# Substitutions in a minibinder against a BlaI/MecI/CopY family regulator

The target is a BlaI/MecI/CopY family transcriptional regulator from Bacteroidota.

Target sequence: MKLLSSNKPSEGELEILQILWKKEAATVREVYEEISLNKECAYTTTLKLMQIMFDKQLVVRDNSQKTHIYKPNVSKEKTQKLMLGKMVNSLFAGSTSQLILQALGSEKPSDAELEQIQDMLDKLKSE

Starting binder sequence: MSPAEERRLSEELGLLLEAAAATGDEETARALARRARRVARRGTARQREYVRIFSILFFGSPDD

Predicted structure:
């Protein structure tokens, strides 16, 4: 909750969280095998990241068995909301448009704003 | 890149990513993110990093 500026997930940690949110629980081996379907990755890299994530409280670990089982300790929706807000604020720092876009980030975009983006997308699709 | 040009790209990226997060349609969200990735190619490494992180966070991979 209050640890996010120093504990926010890195790119690799987010990839692991996506797997854990889907599987609900997994061993290091299972996470490693899933990552390896999409890119080259060393098992020891996955192990180290999951230990770091445990230390950062992004995951919990059940040590009652020989093979440790990890589960996510942060919700997907809350993580998405928080990290999007930080990214948007960082992108817009120091501009007049930042005040307008921060207002959008704290509330849903209006239907008119969404329609404008949809129109841009429709033009892109027809190209 | 000038500071004014960087600011303009940041504003465009922010609008695209906010819209992608707010839409309920996955195809539309992915198309908005692809446009953001194209815009970010002309931007700073930080701007490209944010678009990549957004894709992982919302789609599960840095690309769709």
């Amino acid at each position: 909750m209050k640890l996010l500026s120093s504990n926010k997930p890195s790119e690799g940690e987010l990839e692991i969280l996506q797997i854990l949110w889907k599987k609900e629980a997994a061993t290091v081996r299972e996470v490693y095998e899933e990552i390896s379907l999409n890119k080259e990755c060393a098992y020891t890299t996955t192990l180290k990241l999951m230990q770091i994530m445990f230390d950062k409280q992004l995951v919990v670990r059940d040590n009652s068995q020989k093979t440790h089982i990890y589960k996510p300790n942060v919700s997907k929706e809350k993580t998405q909301k928080l990290m999007l807000g930080k990214m948007v604020n960082s992108l817009f720092a120091g501009s007049t448009s930042q005040l307008i876009l921060q207002a959008l980030g704290s509330e849903k975009p209006s239907d008119a704003e969404l329609e404008q983006i949809q129109d841009m997308l429709d033009k892109l699709k027809s190209e | 890149m000038s500071p004014a040009e960087e600011r303009r790209l940041s504003e465009e990226l922010g609008l695209l990513l906010e819209a992608a997060a707010a839409t309920g349609d996955e195809e539309t969200a992915r198309a908005l993110a692809r446009r953001a990735r194209r815009v970010a190619r002309r931007g700073t490494a930080r701007q490209r990093e944010y678009v990549r992180i957004f894709s992982i966070l919302f789609f599960g991979s840095p690309d769709d």

None of these binders has been made or assayed; all structures and binding effects are computed predictions.

## Trial 1: Phe54→Tyr/Leu57→Phe

Binder Phe54 rests on target Leu84 and Met87. Binder Leu57 lies against target Thr79, Gln80 and Met83, with backbone hydrogen bonds to Gln18 and Gln80. The mutant is predicted to bind less avidly than the starting binder, which remains the working design. No reliable bound arrangement emerges, though the added hydroxyl or the bulkier ring may fit poorly.

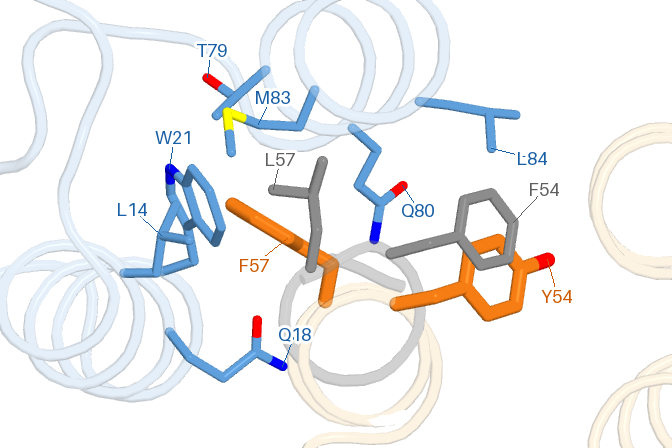
Leu57→Phe/Phe54→Tyr near target Gln80, Met83 and Leu84, with old side chains gray, new ones orange and target residues blue. Each close-up shows one of several predicted models, with close polar atoms joined by dashes; the text goes by what most predictions agree on, which may be fewer bonds.

## Trial 2: Leu57→Thr/Phe58→Gln

These neighbors in binder helix 3 together cover target Thr79, Gln80, Met83 and Leu84. The substitutions render the binder less potent in predicted binding and are dropped. The variant cannot be placed with confidence. Two polar side chains probably bury this patch less effectively.

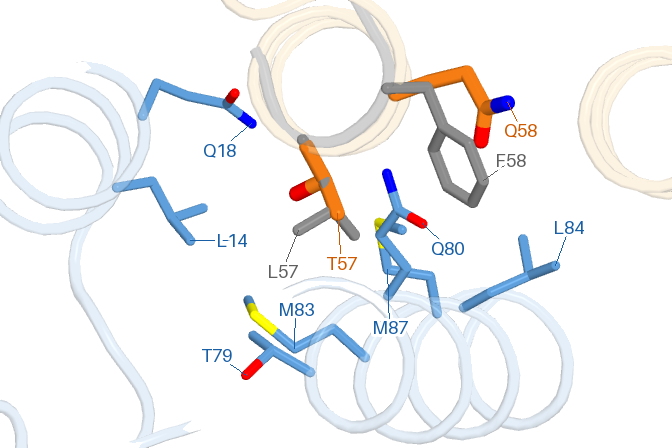
Leu57→Thr/Phe58→Gln, overlaid on the earlier design's pose, near target Gln80, Met83 and Leu84.

## Trial 3: Arg46→His/Leu57→Thr

Binder Arg46 grazes target Ser90, while binder Leu57 sits against target Thr79, Gln80 and Met83. Per the model, binding moves downward, so the working design stands. The bound geometry is uncertain. Threonine at 57 is shared with trial 2 and is the likelier cause, although it is never tested alone.

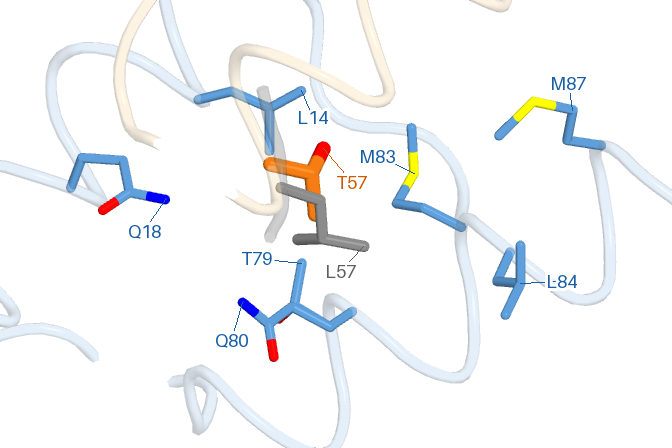
Leu57→Thr near target Thr79, Gln80 and Met83.

## Trial 4: Gly14→Met/Phe58→Leu

Binder Gly14, in helix 1, lightly meets target Leu91 and Phe92; binder Phe58 covers target Gln80 and Leu84. The pair is a predicted downgrade to binding and is not kept. With no dependable complex, the cause is conjectural: methionine may crowd helix 1, or leucine may cover less surface than the ring.

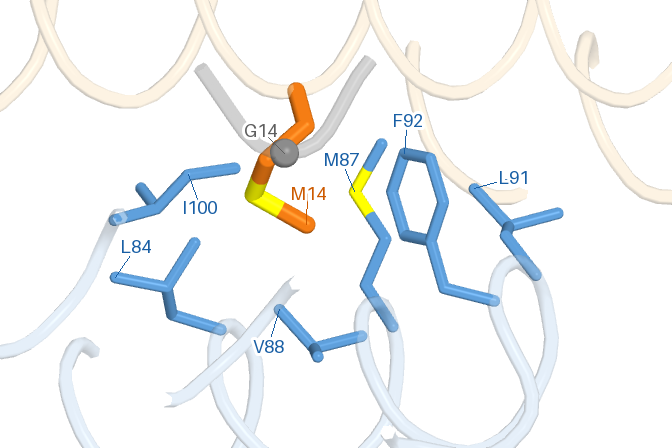
Gly14→Met near target Val88, Leu91 and Phe92.

## Trial 5: Arg35→Trp/Ile56→Arg

Binder Arg35, in helix 2, just reaches target Leu124. Binder Ile56 contacts target Glu11, Leu14 and Glu15, with a backbone hydrogen bond to Gln18. The variant's modelled binding underperforms the working design, which is retained. Its placement is unresolved. Despite the nearby glutamates, arginine may be a poor replacement for compact nonpolar packing.

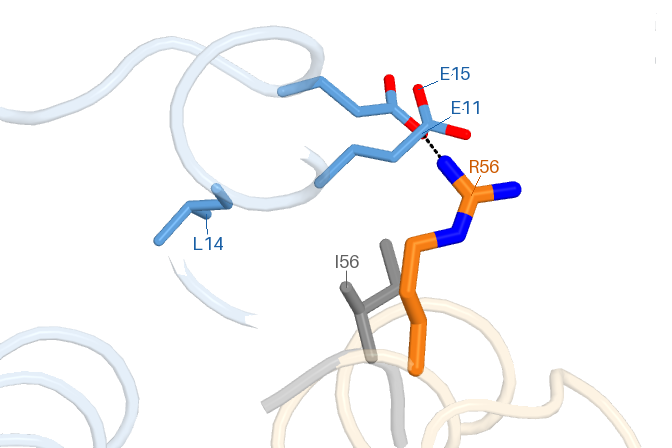
Ile56→Arg near target Glu11, Leu14 and Glu15.

## Trial 6: Gly24→Asp/Glu49→Arg

Neither Gly24, in a binder loop, nor Glu49, in helix 3, touches the target consistently. The change seems to help predicted binding, and the variant becomes the working design. Binder Arg49 now brushes target Glu11, while Asp24 has no steady partner. Reversing a negative charge near that glutamate plausibly improves the electrostatics, but the two substitutions are not separated.

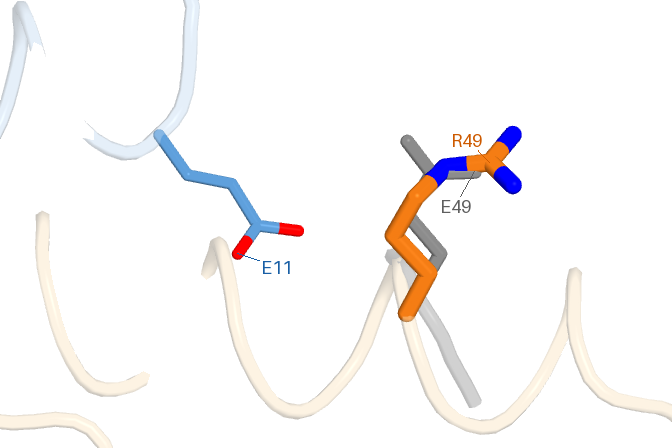
Glu49→Arg near target Glu11.

## Trial 7: Ala22→Arg/Ser55→Phe

In the working design, binder Ala22 in helix 1 and Ser55 in helix 3 lack stable target contacts. The mutant is expected to bind far more avidly and is carried forward.

Binder Arg22 hydrogen-bonds to the backbone of target Leu104 and Glu107 and lies against Leu104 and Pro109. Binder Phe55 makes no steady contact. Elsewhere, binder Glu12 meets target Leu121, and binder Arg46 hydrogen-bonds to target Ser90. Arginine's reach and multiple hydrogen-bond donors probably anchor helix 1, though an indirect contribution from Phe55 remains possible.

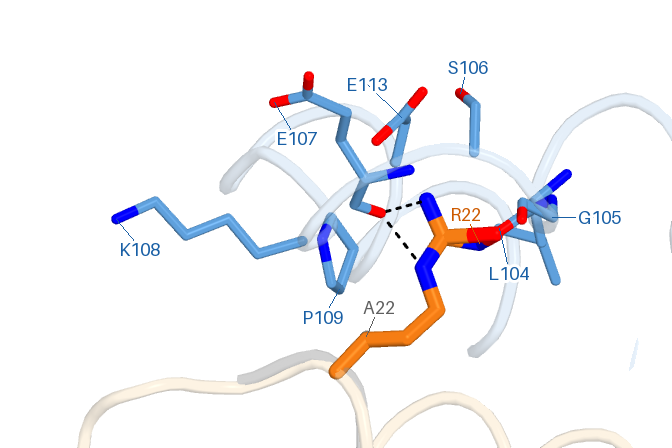
Ala22→Arg, with the old binder overlaid on the new pose, near target Leu104, Glu107 and Pro109.

## Trial 8: Asp24→Gly/Phe58→Ser

Binder Asp24 by now forms a salt bridge with target Lys108, and binder Phe58 still covers target Gln80 and Leu84. The substitutions leave the binder much less potent in computed binding and are discarded. No trustworthy pose results. Losing the charge pair, the large nonpolar ring or both could account for the decline.

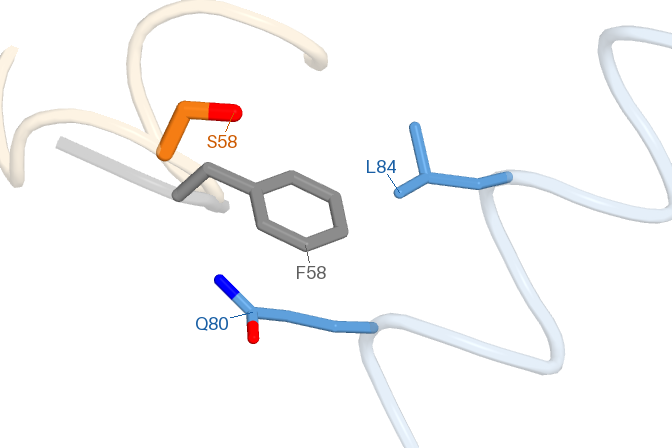
Phe58→Ser near target Gln80 and Leu84.

## Trial 9: Ile56→Val/Phe58→Gln

Binder Ile56 rests on target Leu14 and Glu15, and binder Phe58 on target Gln80 and Leu84. Per the model, binding moves sharply downward, leaving the working design in place. The complex is again poorly defined. Both substitutions remove nonpolar surface, which this end of helix 3 appears to need.

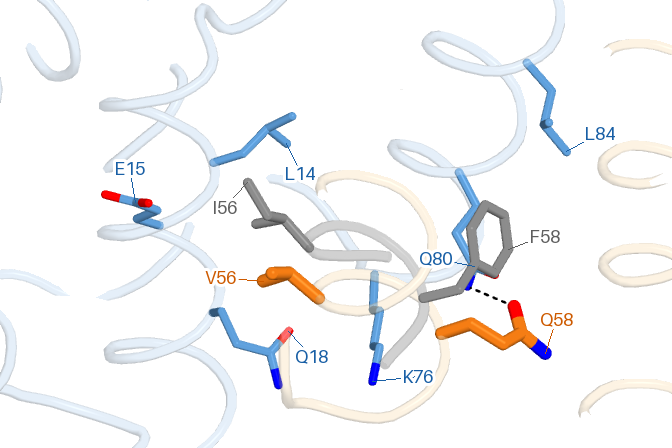
Ile56→Val/Phe58→Gln near target Leu14, Glu15, Gln80 and Leu84.

## Trial 10: Gly14→Leu/Glu18→Leu

Binder Gly14 skims target Val88, Leu91 and Phe92, as binder Glu18 does target Leu84, Val88 and Leu104. The pair amounts to a large predicted downgrade and is rejected.

Binder Leu14 settles against target Val88 and Phe92, binder Leu18 against target Leu104 and Ile117, and binder Leu57 gains target Trp21. However, binder Glu12, Leu15 and Ala21 lose their packing with target Leu121, Phe92 and Leu84, respectively. The leucines may shift helix 1 at a cost that their own contacts do not repay.

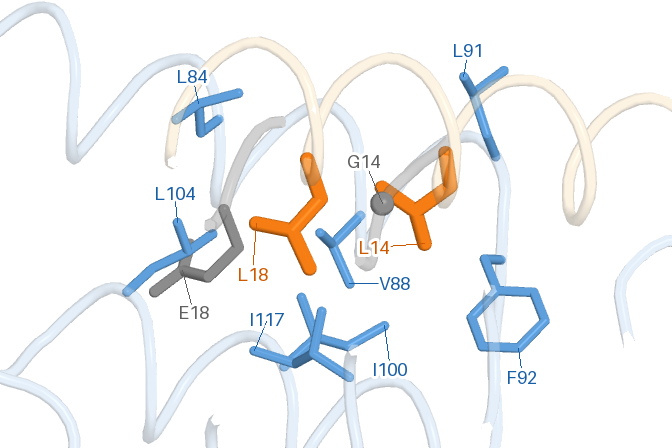
Gly14→Leu/Glu18→Leu near target Val88, Phe92, Leu104 and Ile117.

## Trial 11: Leu13→Asn/Leu57→Ile

Binder Leu13 contacts target Leu91, and binder Leu57 nestles among target Leu14, Thr79, Gln80 and Met83. The variant's modelled binding falls far short of the working design, and it is set aside.

Binder Asn13 only grazes target Leu91, and binder Ile57 keeps its backbone hydrogen bonds but loses target Thr79. Among other shifts, binder Arg22 loses its hydrogen bond to target Leu104. Leucine's nonpolar character at 13, its shape at 57 or both probably matter.

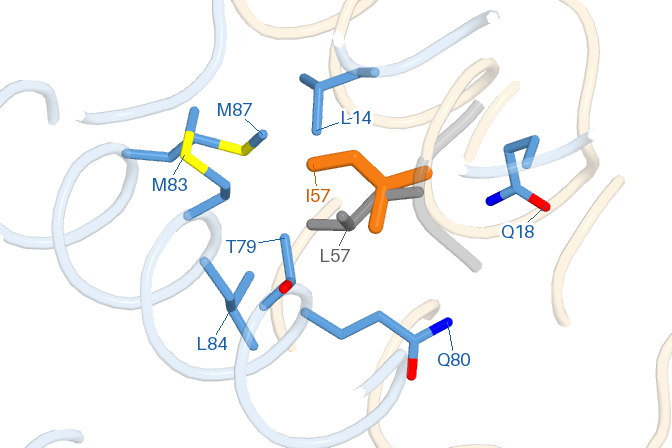
Leu57→Ile near target Leu14, Thr79, Gln80 and Met83.

## Trial 12: Ala19→Leu/Arg22→Ala

Binder Ala19 lightly touches target Pro109, Leu114 and Ile117, while binder Arg22 bonds to the target backbone at Leu104 and Glu107. The change seems to hurt predicted binding and is not adopted. Binder Leu19 engages target Ile117 and Leu121, but Ala22 holds nothing steadily, and binder Glu12 loses target Leu121. The new packing apparently cannot replace the arginine's contacts, consistent with trial 7.

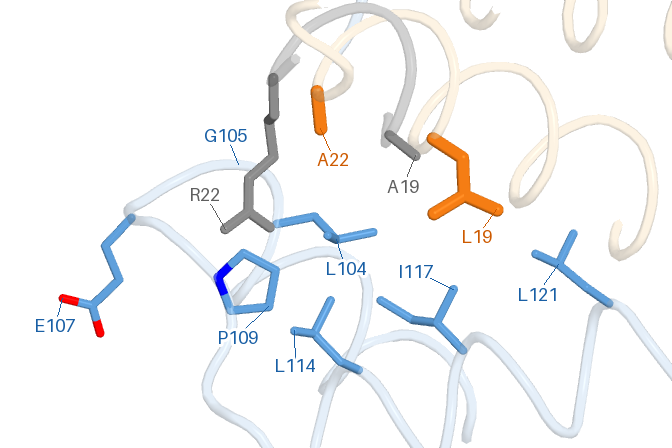
Arg22→Ala/Ala19→Leu near target Leu104, Glu107, Ile117 and Leu121.

## Trial 13: Thr23→Val/Ile53→Met

Binder loop residue Thr23 brushes target Pro109, and binder Ile53 lies against target Glu11 and Met87. The mutant is predicted to bind less avidly than the working design, which stays. Binder Val23 has no stable contact, and Met53 keeps target Glu11 but loses Met87. Binder Leu57 and Glu12 also lose target Leu14 and Leu121, respectively. Flexible methionine may seat helix 3 less firmly than branched isoleucine.

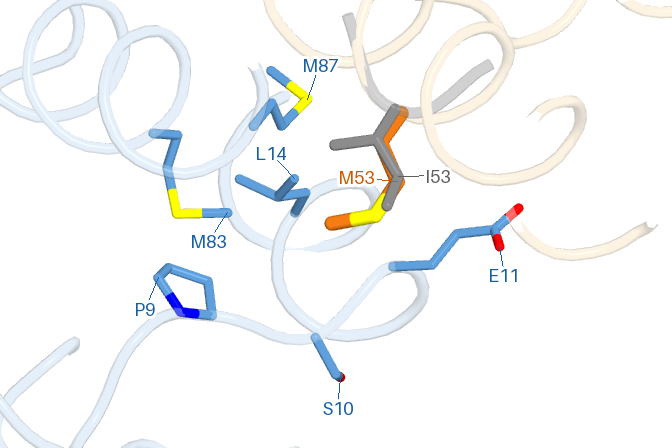
Ile53→Met near target Glu11, Leu14 and Met87.

## Trial 14: Gln47→Met/Asp63→Tyr

Binder Gln47 in helix 3 and Asp63 in the terminal loop have no persistent target partners. The substitutions render the binder more potent in predicted binding, and both enter the working design.

Binder Met47 just reaches target Leu91, and binder Tyr63 grazes target Lys39. Binder Ser10 gains a hydrogen bond to the target Leu91 backbone, while binder Arg22 loses its packing against target Leu104. Extra nonpolar cover at the rim may help, but such light contacts do not clearly explain the gain.

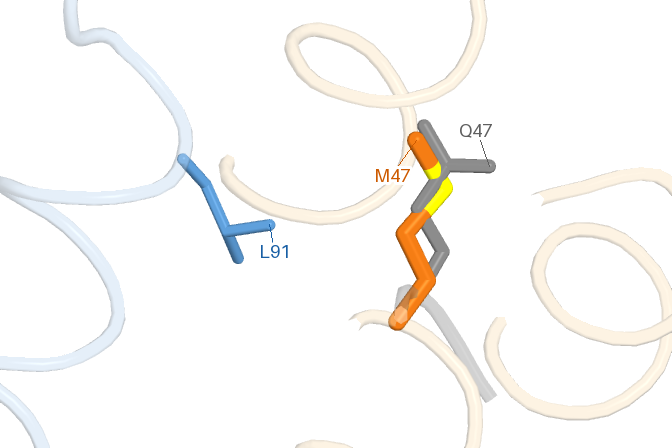
Gln47→Met near target Leu91.

## Trial 15: Glu11→Val/Leu15→Val

The binder's own Glu11 contacts target Phe92, Ser95 and Ile100 and hydrogen-bonds to Ser95. Binder Leu15 touches target Phe92 and Leu121. Per the model, binding moves neither appreciably up nor down, and the working design is unchanged. Both valines retain only target Phe92, suggesting that the other contacts contribute little or that their loss is offset.

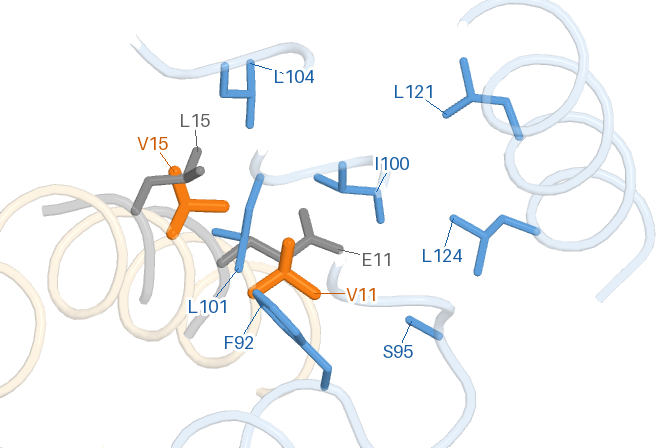
Leu15→Val/Glu11→Val near target Phe92, Ser95, Ile100 and Leu121.

## Trial 16: Ser10→Leu/Ile53→Asn

Binder Ser10 sits against target Leu91 and hydrogen-bonds to its backbone; binder Ile53 contacts target Glu11 and Met87. The pair is a major downgrade to computed binding and is dropped. No reliable binding mode is found. Leucine lacks serine's hydroxyl, and asparagine puts a polar amide at a nonpolar contact, so either could be responsible.

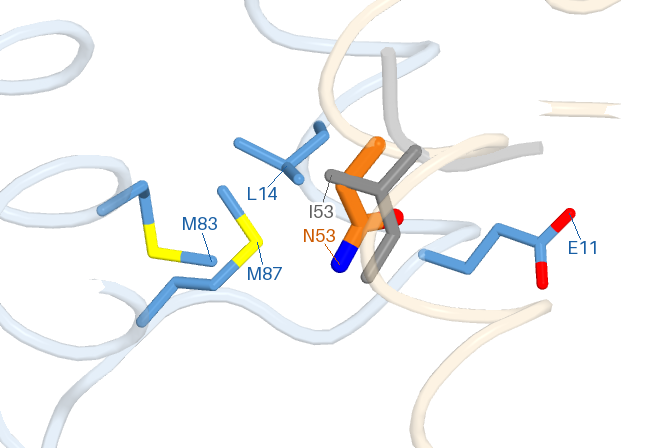
Ile53→Asn near target Glu11, Met83 and Met87.

## Trial 17: Ala21→Asn/Ile56→His

Binder Ala21 makes marginal contact with target Leu84, and binder Ile56 spans target Glu11, Leu14 and Glu15. The variant's predicted binding greatly underperforms the working design, so it is not kept. Binder Asn21 presses against target Leu84, and binder Arg22 gains target Gly105. Binder His56 loses target Glu11 but keeps Leu14, Glu15 and the backbone bond to Gln18. A flat, polar ring may fit worse than isoleucine, though these small changes hardly explain so large a drop.

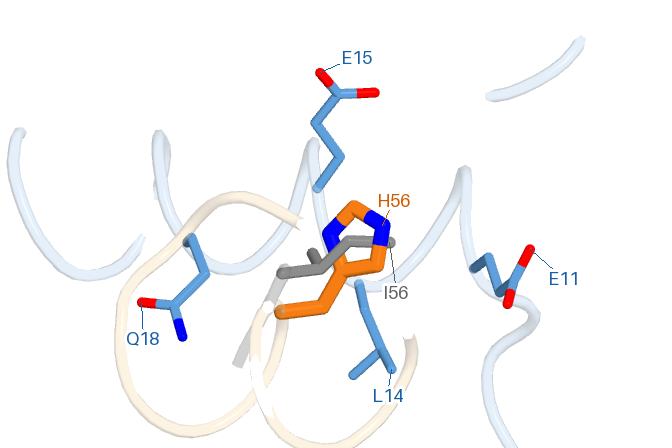
Ile56→His near target Glu11, Leu14, Glu15 and Gln18.

## Final design and target preferences

The best design comes from trial 14 and is predicted to bind far better than the start, with a confidently modelled interface. It carries Ala22→Arg/Gly24→Asp/Gln47→Met/Glu49→Arg/Ser55→Phe/Asp63→Tyr.

Final binder sequence: MSPAEERRLSEELGLLLEAAARTDDEETARALARRARRVARRGTARMRRYVRIFFILFFGSPYD

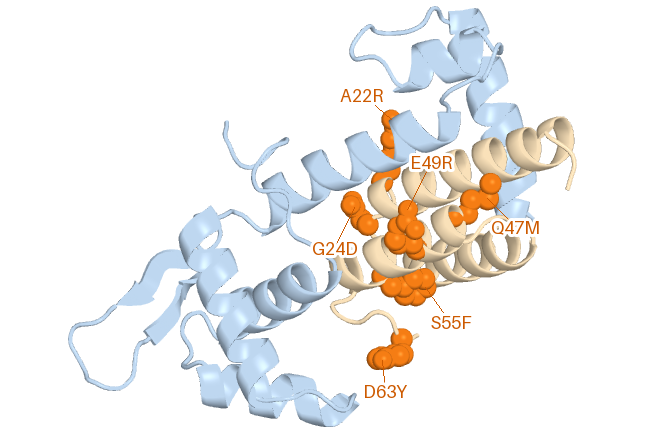
The final complex, with the target pale blue, the binder pale orange and side chains that differ from the start as orange spheres.

The predictions favor preserving the nonpolar face of binder helix 3: isoleucine at 53 and 56, leucine at 57 and phenylalanine at 54 and 58. Together these cover target Leu14, Gln80, Met83, Leu84 and Met87. Beside them, binder Arg46 and Tyr50 hydrogen-bond to target Ser90, and binder Arg52 pairs with target Glu11. On binder helix 1, the favored pattern is serine at 10, glycine at 14 and nonpolar residues at 13 and 15, facing target Leu91 and Phe92.

Predicted gains come from binder positions that lack steady contacts just before substitution. The most plausible contributors are an arginine at 22 that reaches the target backbone, a positive charge at 49 and nonpolar cover at 47. Because substitutions come in pairs, these assignments are inferences. The predictions disfavor polar, smaller or reshaped side chains in the helix 3 core, added bulk at 14 and removal of Arg22.